The target is a type II toxin-antitoxin system HicA family toxin from a Thermoleophilia bacterium.

Target sequence: MGPQLPSLTAKQLVKLLKRHGFETAGFDGSHQFLRHPDGRITTVPMHAGVTIKKGLMHEIMRQCGLTRDDLFRK

Starting antibody Fv, with each chain numbered sequentially (H: marks heavy-chain residues, L: light-chain residues, and target residues have no prefix): VH: QVQLVQSGAEVKKPGASVKVSCKASGYNFIDGLMHWVRQAPGQGLEWIGKIDPEEDTTHFNQKFEDRATLTVDRSTSTVYMELSSLRSEDTAVYYCAKEDDDFKIYWGQGTTVTVSS VL: DIQMTQSPSSLSASVGDRVTITCRTSGNINKLLAWYQQKPGKAPKLLIYNANKLQDAVPSRFSGSGSGTDYTLTISSLQPEDFATYYCQHQYSYPFTFGGGTKVEIK

Predicted starting complex, target first:
């Protein structure tokens, strides 16, 4: 069992996703859509000051192909 | 050290319901996802659905969405899968399977459900 | 839904042979692919996760490779205890789906 996933805010997660080649593809209310050129997509709820819940982070990692190690990189 | 222990075999008539339990130990129960998978005699594996024990949120294979229910009892670290309106083609071994943060899967021992008239 | 095409459906091989099983997917699964071994009357056993990572206590003769839509399980030197049915499964998107299985028989 590895270490617990780090807590990221929505802004931090979007920045991480952009470093991994995702670009903003639109908004629906407080949700930001991101799309990678290879067709991967994800949605991030943009609530200021609130960290992404563990379950949602796991599903975003699945959708975006992020590993635990990617979350620890600065 | 992850252990998943399932309830015993069930024999049901068509039209009945079955409720299979999966008791988890060796980890913090609300961490990870619990999946259910079945295998009919001599057949391959079929995903039924999953539950997030922390949020109680579910997702089902469309084939089962009308008939399958997943619930949790956090006090006993147990997940339940209920399948209603049973048919003979629901005869299978039913497995619970835990998915961890690294996407690794840990299986229960299986529960045989037989549906016969 | 992502479809999993596993081949061959069965094979016979001798002890010591190199065995290769393939899994092709209908869409990119970003290496979120697992390989399982199942013996009659038993639950599936995880061999490989994330396409190429070996599960604890699994013999090193098992390895996984691939990316995108094409994945391979290799047994470098088949042993008598390796007769079983092998399944691939993706965990990229719901619903999760399994390959149809490959039955490995020892000659």
């Amino acid at each position: 069992m590895g270490p617990q996933l780090p807590s990221l805010t929505a802004k931090q997660l979007v920045k991480l996703l952009k470093r991994h080649g995702f670009e903003t593809a639109g908004f629906d209310g407080s949700h930001q859509f991101l799309r990678h050129p290879d067709g991967r997509i994800t949605t991030v709820p943009m609530h200021a000051g609130v960290t992404i819940k563990k379950g949602l982070m796991h599903e975003i990692m699945r959708q975006c192909g992020l590993t635990r190690d990617d979350l620890f990189r600065k | 050290q992850v252990q998943l222990v399932q309830s015993g075999a069930e024999v049901k008539k068509p039209g009945a319901s079955v409720k299979v339990s999966c008791k988890a130990s060796g980890y913090n129960f609300i961490d990870g996802l619990m999946h259910w998978v079945r295998q009919a005699p001599g057949q391959g594996l079929e995903w039924i659905g999953k539950i997030d024990p922390e949020e109680d949120t579910t997702h089902f294979n469309q084939k089962f969405e009308d008939r399958a229910t997943l619930t949790v009892d956090r006090s006993t670290s147990t997940v339940y899968m209920e399948l209603s309106s049973l048919r003979s083609e629901d005869t299978a071994v039913y497995y619970c399977a835990k998915e961890d943060d690294d996407f690794k899967i840990y299986w229960g021992q299986g529960t045989t459900v037989t549906v016969s008239s | 839904d992502i479809q999993m095409t596993q081949s061959p459906s069965s094979l016979s091989a001798s002890v010591g042979d190199r065995v290769t099983i393939t899994c092709r997917t209908s869409g990119n699964i970003n290496k979120l692919l697992a390989w399982y071994q199942q013996k009659p009357g038993k639950a599936p056993k995880l061999l490989i996760y994330n396409a190429n990572k070996l599960q604890d206590a699994v013999p090193s003769r098992f390895s996984g490779s691939g990316s995108g839509t094409d994945y391979t399980l290799t047994i470098s030197s088949l042993q008598p205890e390796d007769f079983a049915t092998y399944y691939c499964q993706h965990q990229y998107s719901y619903p999760f789906t399994f390959g149809g299985g490959t039955k490995v028989e020892i000659k």

All structures and effects described here come from computation, and none has been measured by experiment.

## Mutant 1

H:L33Y/L:L32F turns two leucines into aromatics. H:L33 grazes the target's H58, E59 and R62, while L:L32 rests against R62. The mutant is far inferior to the starting design by the score, and no reliable complex emerges. The rings may be too bulky so close to this target helix, though neither swap can be blamed individually.

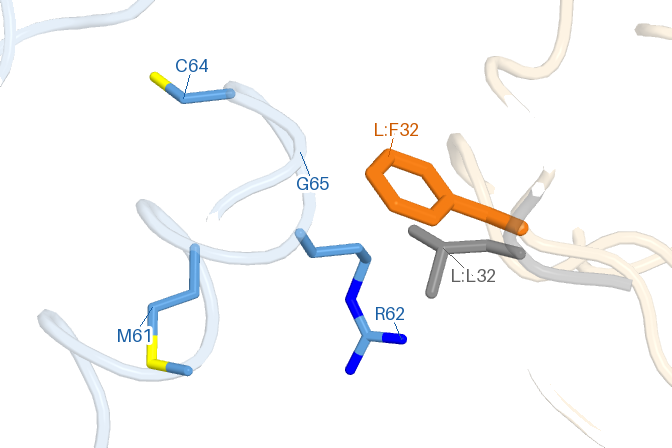
L:L32F superimposed on the starting pose near M61, R62, C64 and G65, with the old side chain gray, the new one orange and target residues blue. Here and below, any dashes link polar atoms that lie close in one sampled model; the text counts only contacts that most of the models share.

## Mutant 2

H:G26M/H:F103L/L:Y94F alters three loops of the starting design. H:G26 only brushes M1, H:F103 lies against H58, M61 and R62, and L:Y94 hydrogen-bonds to E59 and R62. Together the swaps are predicted to impair binding severely, leaving the binder's placement uncertain. Phenylalanine lacks tyrosine's hydrogen-bonding hydroxyl, and leucine lacks phenylalanine's broad face, so either loss could contribute.

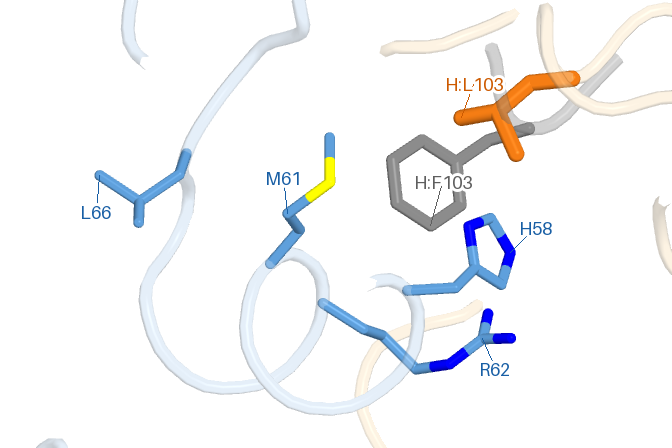
H:F103L overlaid on the starting pose, with H58, M61, R62 and L66.

## Mutant 3

H:G26H/H:F103Y puts histidine at the glycine near M1 and adds a hydroxyl to the ring that meets H58, M61 and R62. By the score, the result is far inferior to the start. There is no dependable structure to inspect, and this pair alone cannot distinguish lost glycine flexibility from a poorly accommodated hydroxyl.

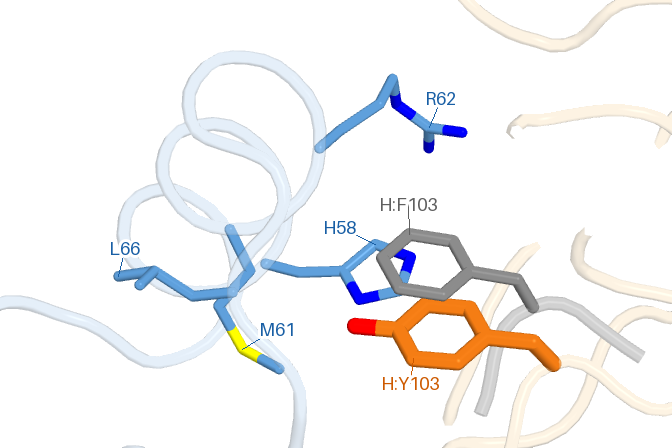
H:F103Y placed on the starting pose among H58, M61, R62 and L66.

## Mutant 4

H:F103Y now appears alone, changing only the CDR-H3 ring against H58, M61 and R62. This single swap is predicted to impair binding greatly, again without a trustworthy complex. The hydroxyl is therefore enough to upset the starting design, perhaps because it finds neither room nor a polar partner in this setting.

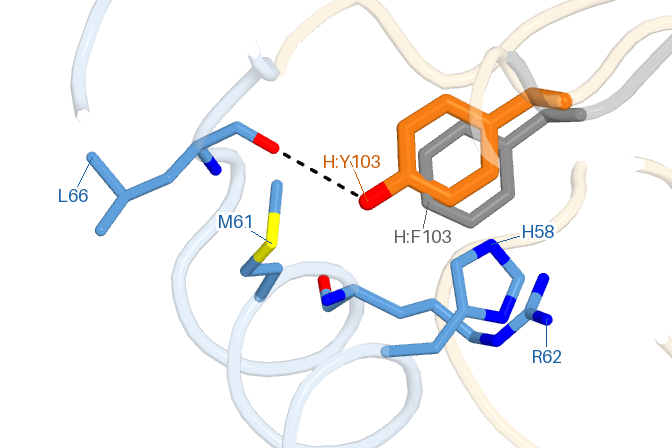
H:F103Y beside the target's H58, M61, R62 and L66.

## Mutant 5

L:Y92H replaces a CDR-L3 tyrosine that leans on Q63. The mutant is superior by the score and becomes the running best. The histidine makes only glancing contact with R62, but elsewhere H:K50 gains a salt bridge to E59. The benefit may be indirect, with the smaller ring letting the Fv settle differently against the helix.

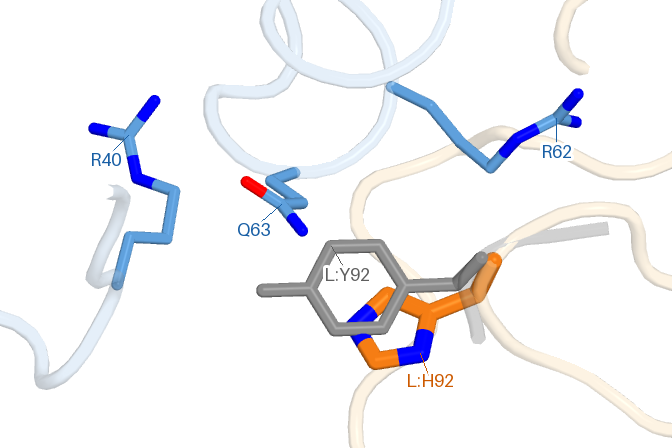
L:Y92H with the target's R40, R62 and Q63.

## Mutant 6

H:L33I/H:E99Y/L:Y94N changes three residues facing that helix. In the running best, H:L33 touches H58, H:E99 forms a salt bridge with R62, and L:Y94 hydrogen-bonds to E59 and R62. The combination is predicted to impair binding sharply, and its bound arrangement cannot be settled. A plausible cause is that R62 loses two partners at once: tyrosine lacks glutamate's charge, and asparagine lacks tyrosine's reach.

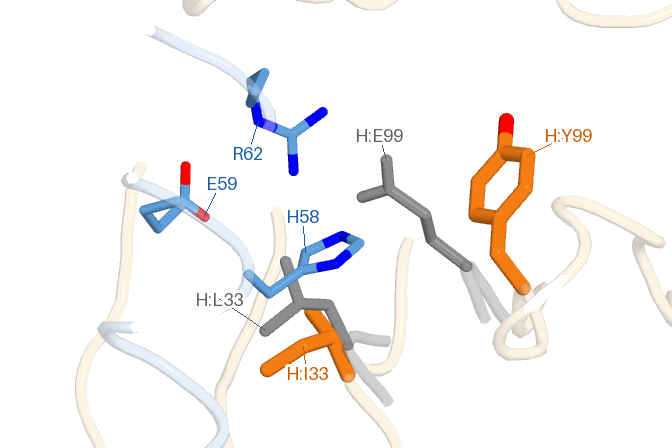
H:L33I/H:E99Y superimposed on the earlier pose near H58, E59 and R62.

## Mutant 7

H:D31N neutralizes the CDR-H1 aspartate that forms a salt bridge with K54, while nearly preserving its shape. It is inferior to the running best by the score. Asparagine keeps a hydrogen bond to K54 and H:E99 gains one to H58, but the H:K50 bridge to E59 disappears, as do L:Y94's packing with E59 and its bond to R62. A neutral hydrogen bond seems a poor substitute for the charge pair.

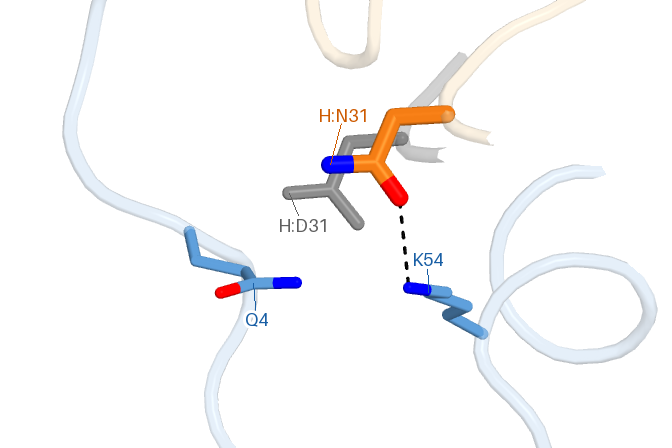
H:D31N next to the target's Q4 and K54.

## Mutant 8

H:F103Y/L:N30R revisits the phenylalanine on H58, M61 and R62 and replaces a CDR-L1 asparagine that touches R40. The pair is predicted to improve binding, and both swaps join L:Y92H in the running best.

H:Y103 lies against H58, R62 and T67 and hydrogen-bonds to the backbone of R62 and L66. L:R30 forms a salt bridge with D38 and contacts G65 and R40, despite the latter's like charge. Elsewhere, H:E54 and H:E55 reach K53, and H:E99 bonds to H58. Since H:F103Y alone fares badly in the starting design, the arginine or the inherited L:H92 may permit a pose that accommodates the hydroxyl.

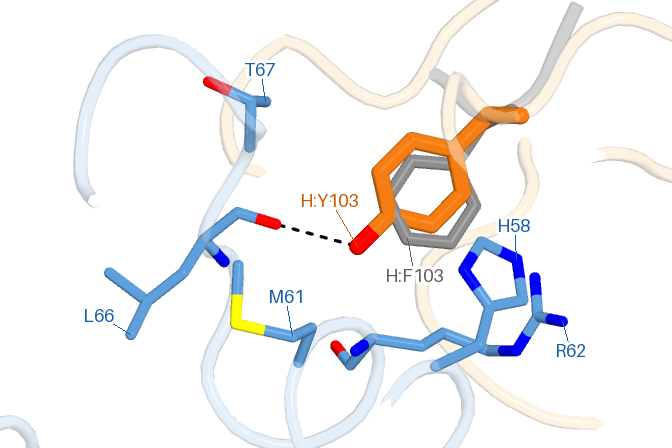
H:F103Y among H58, M61, R62, L66 and T67.

## Mutant 9

H:D101Y/H:Y103F/L:Q91L replaces an aspartate touching L5, removes the hydroxyl from the tyrosine bonded to the R62 and L66 backbone, and changes a glutamine that has a backbone hydrogen bond with R62. Superior by the score, this mutant becomes the running best.

H:Y101 spreads across L5, K54 and H58, H:F103 returns to H58, M61 and R62, and L:L91 keeps the backbone bond. H:D100 and H:D102 gain contact with P3 and H:E54 bonds to the K54 backbone, although the losses include a salt bridge from L:K53 to D69. The wider coverage by H:Y101 is an attractive explanation, but the three effects are not separated.

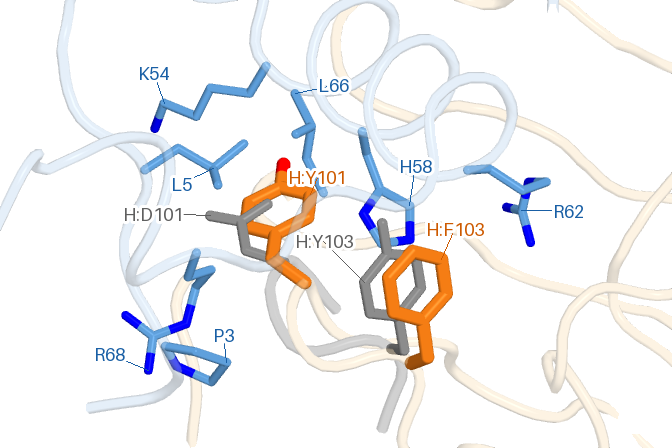
H:Y103F/H:D101Y with P3, L5, K54, H58, R62, L66 and R68.

## Mutant 10

H:E99S/H:Y101R/L:L32Q changes the glutamate bonded to H58 and R62, the tyrosine covering L5, K54 and H58, and the leucine against R62. The swaps are predicted to impair binding greatly, and no credible complex is obtained. Removing an acid while adding an arginine probably suits this basic surface poorly, and the loss of nonpolar contact may add to the cost.

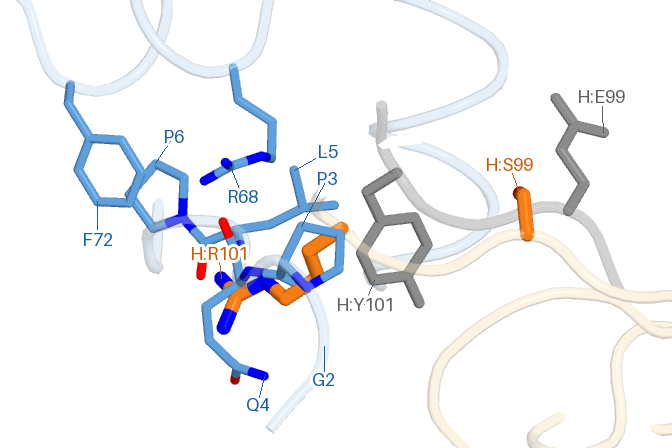
H:Y101R/H:E99S overlaid on the earlier pose, with target residues including P3, Q4, L5 and R68.

## Mutant 11

L:F96W enlarges a CDR-L3 ring that sits against R62. The swap is predicted to improve binding and is carried forward. Tryptophan itself only skims R62, but nearby L:Y94 recovers its packing with E59 and its hydrogen bond to R62, while H:E54 loses its bond to the K54 backbone. The larger ring may help by positioning the tyrosine.

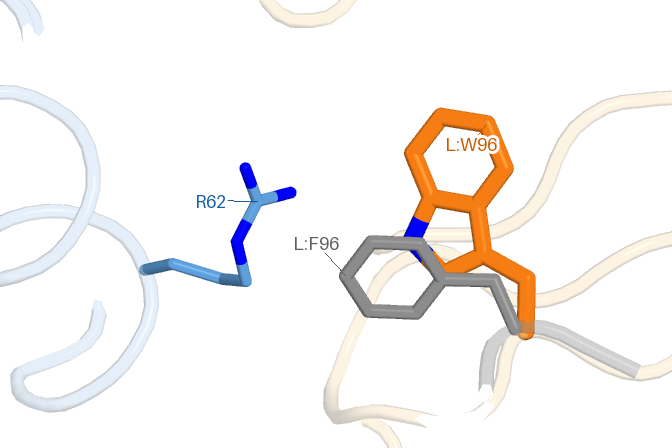
L:F96W beside the target's R62.

## Mutant 12

H:E54S shortens a CDR-H2 glutamate that has only faint contact with K53, K54 and G55. By the score, the mutant is inferior to the running best. Serine makes no lasting target contact, and the adjacent H:E55 no longer rests on K53. An acid near two lysines may contribute through longer-range attraction even without a salt bridge.

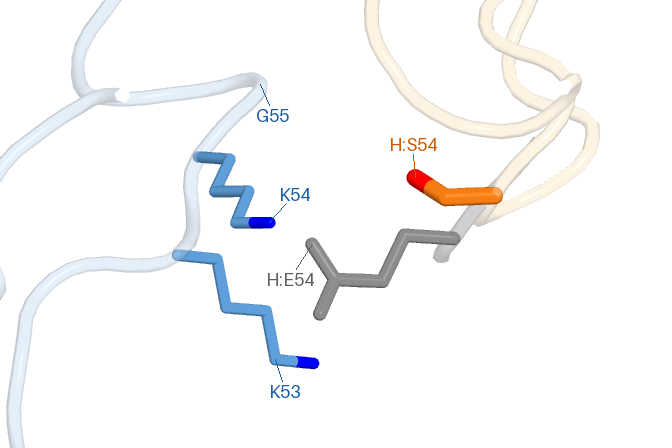
H:E54S near the target's K53, K54 and G55.

## Mutant 13

H:E54W/H:D100M/H:F103E changes that same glutamate, an aspartate that touches P3 and has a backbone bond with H58, and the phenylalanine on H58, M61 and R62. The result is far inferior by the score.

H:W54 merely brushes K53, and H:M100 retains P3 without the H58 bond. H:E103 turns to T67 and the R68 backbone, and the salt bridges from H:D31 to K54 and H:D102 to R68 are lost. Putting a charge in the aromatic ring's place is a likely cause, although the other swaps also remove acids that may matter.

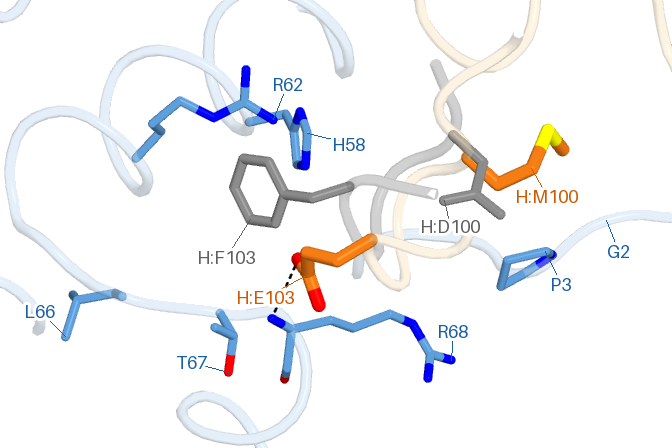
H:F103E/H:D100M with G2, P3, H58, R62, L66, T67 and R68.

## Mutant 14

H:L33I/H:Y101V introduces two beta-branched side chains. In the running best, the leucine lightly touches G55, H58, E59 and R62, while the tyrosine spans P3, L5, K54, H58 and R68. The pair is predicted to impair binding severely. H:I33 makes firmer contact with H58 and E59, but H:V101 reaches only P3 and L5, and H:E99 loses its bond to H58. Valine appears too short to link the target's N-terminal loop with the helix, though isoleucine may share the blame.

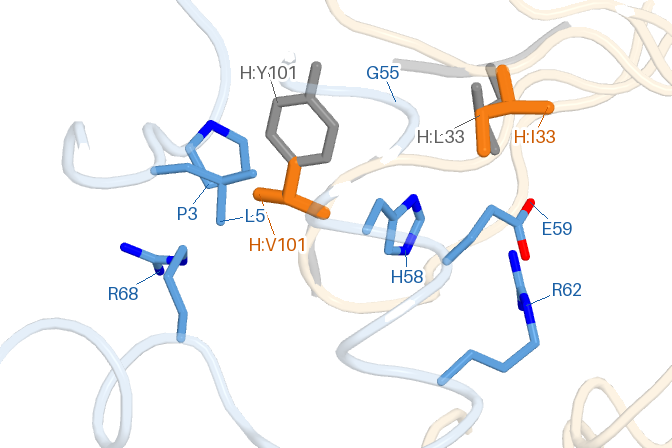
H:Y101V/H:L33I amid P3, L5, G55, H58, E59, R62 and R68.

## Mutant 15

H:D52L/H:F103I/L:Y94W replaces an aspartate at the fringe of G55 and L56, the ring on H58, M61 and R62, and the tyrosine bonded to E59 and R62. Against the running best, it is far inferior by the score.

H:L52 meets G55, H:I103 retains only H58, and L:W94 lies against R62 without either hydrogen bond. The H:D31 bridge to K54 and the L:L32 contact with R62 also vanish. Added hydrophobic surface apparently cannot make up for lost shape matching and polar bonds.

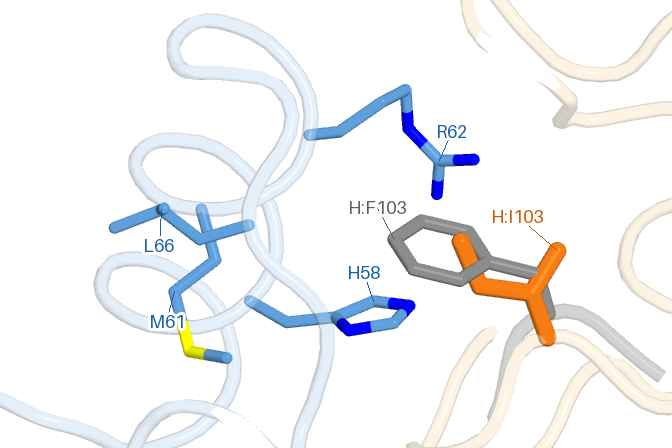
H:F103I with the target's H58, M61, R62 and L66.

## Mutant 16

H:D31G removes the side chain that forms the salt bridge with K54. It is predicted to impair binding. Glycine has no persistent contact with the target, and no compensating contact appears. Together with H:D31N, this suggests that negative charge is what this position contributes.

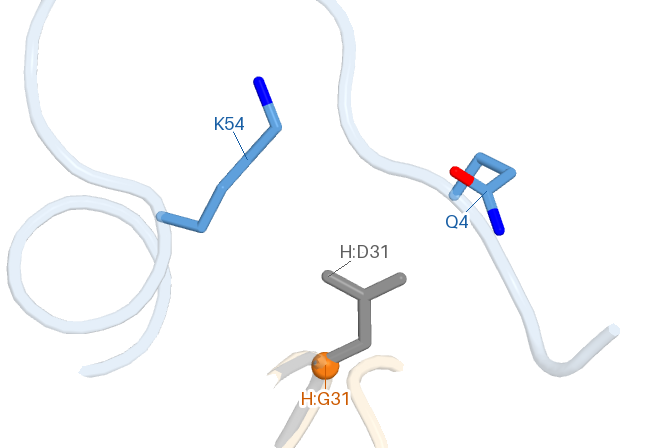
H:D31G beside the target's Q4 and K54.

## Mutant 17

H:Y101L/L:R30W/L:L32W changes the tyrosine spanning P3, L5, K54, H58 and R68, the arginine paired with D38, and the leucine on R62. The mutant proves far inferior by the score.

H:L101 keeps P3, L5 and H58 but misses K54 and R68, and L:W30 touches D38 and R40 without a salt bridge. L:W32 contacts R62, G65 and L66 and bonds to the R62 backbone, while H:E55 gains a bridge to K53. These gains leave the size of the decline poorly explained, though the lost tyrosine ring and D38 pairing may outweigh them.

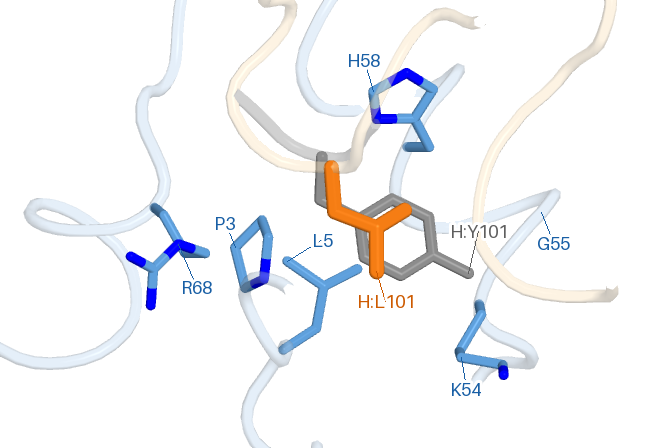
H:Y101L among P3, L5, K54, G55, H58 and R68.

## What the predictions favor

The best design overall is mutant 11, which carries H:D101Y/L:N30R/L:Q91L/L:Y92H/L:F96W. It is far superior to the start by the score, and its interface is modelled with confidence.

Final sequence: VH: QVQLVQSGAEVKKPGASVKVSCKASGYNFIDGLMHWVRQAPGQGLEWIGKIDPEEDTTHFNQKFEDRATLTVDRSTSTVYMELSSLRSEDTAVYYCAKEDYDFKIYWGQGTTVTVSS VL: DIQMTQSPSSLSASVGDRVTITCRTSGNIRKLLAWYQQKPGKAPKLLIYNANKLQDAVPSRFSGSGSGTDYTLTISSLQPEDFATYYCQHLHSYPWTFGGGTKVEIK

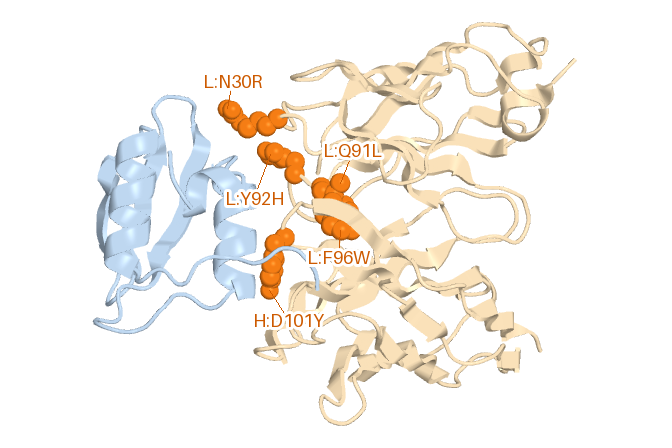
The whole final complex, with the target pale blue, the binder pale orange and side chains that differ from the start as orange spheres.

The predictions favor a binder that surrounds the target helix at H58, E59 and R62 with both polar and nonpolar partners. H:E99 supplies an acid for R62, H:K50 a base for E59, and L:Y94 hydrogen bonds to both. H:F103 lays a flat ring across H58, M61 and R62, with L:L32 flanking R62. Histidine at L:92 and tryptophan at L:96 each help despite little direct contact, probably by adjusting the fit.

Around this core, the favored design has a broad aromatic at H:101 reaching from P3 and L5 to the helix. It also matches charges, with H:D31 opposite K54, H:D102 opposite R68, H:E54 near K53 and K54, and L:R30 opposite D38.

Single swaps argue against removing the acids at H:31 and H:54. With less certainty, combined swaps argue against replacing H:L33, H:E99, L:L32 or L:Y94, or giving up the rings at H:101 and H:103. Tyrosine at H:103 depends on the surrounding sequence, so phenylalanine is the choice the predictions support more consistently.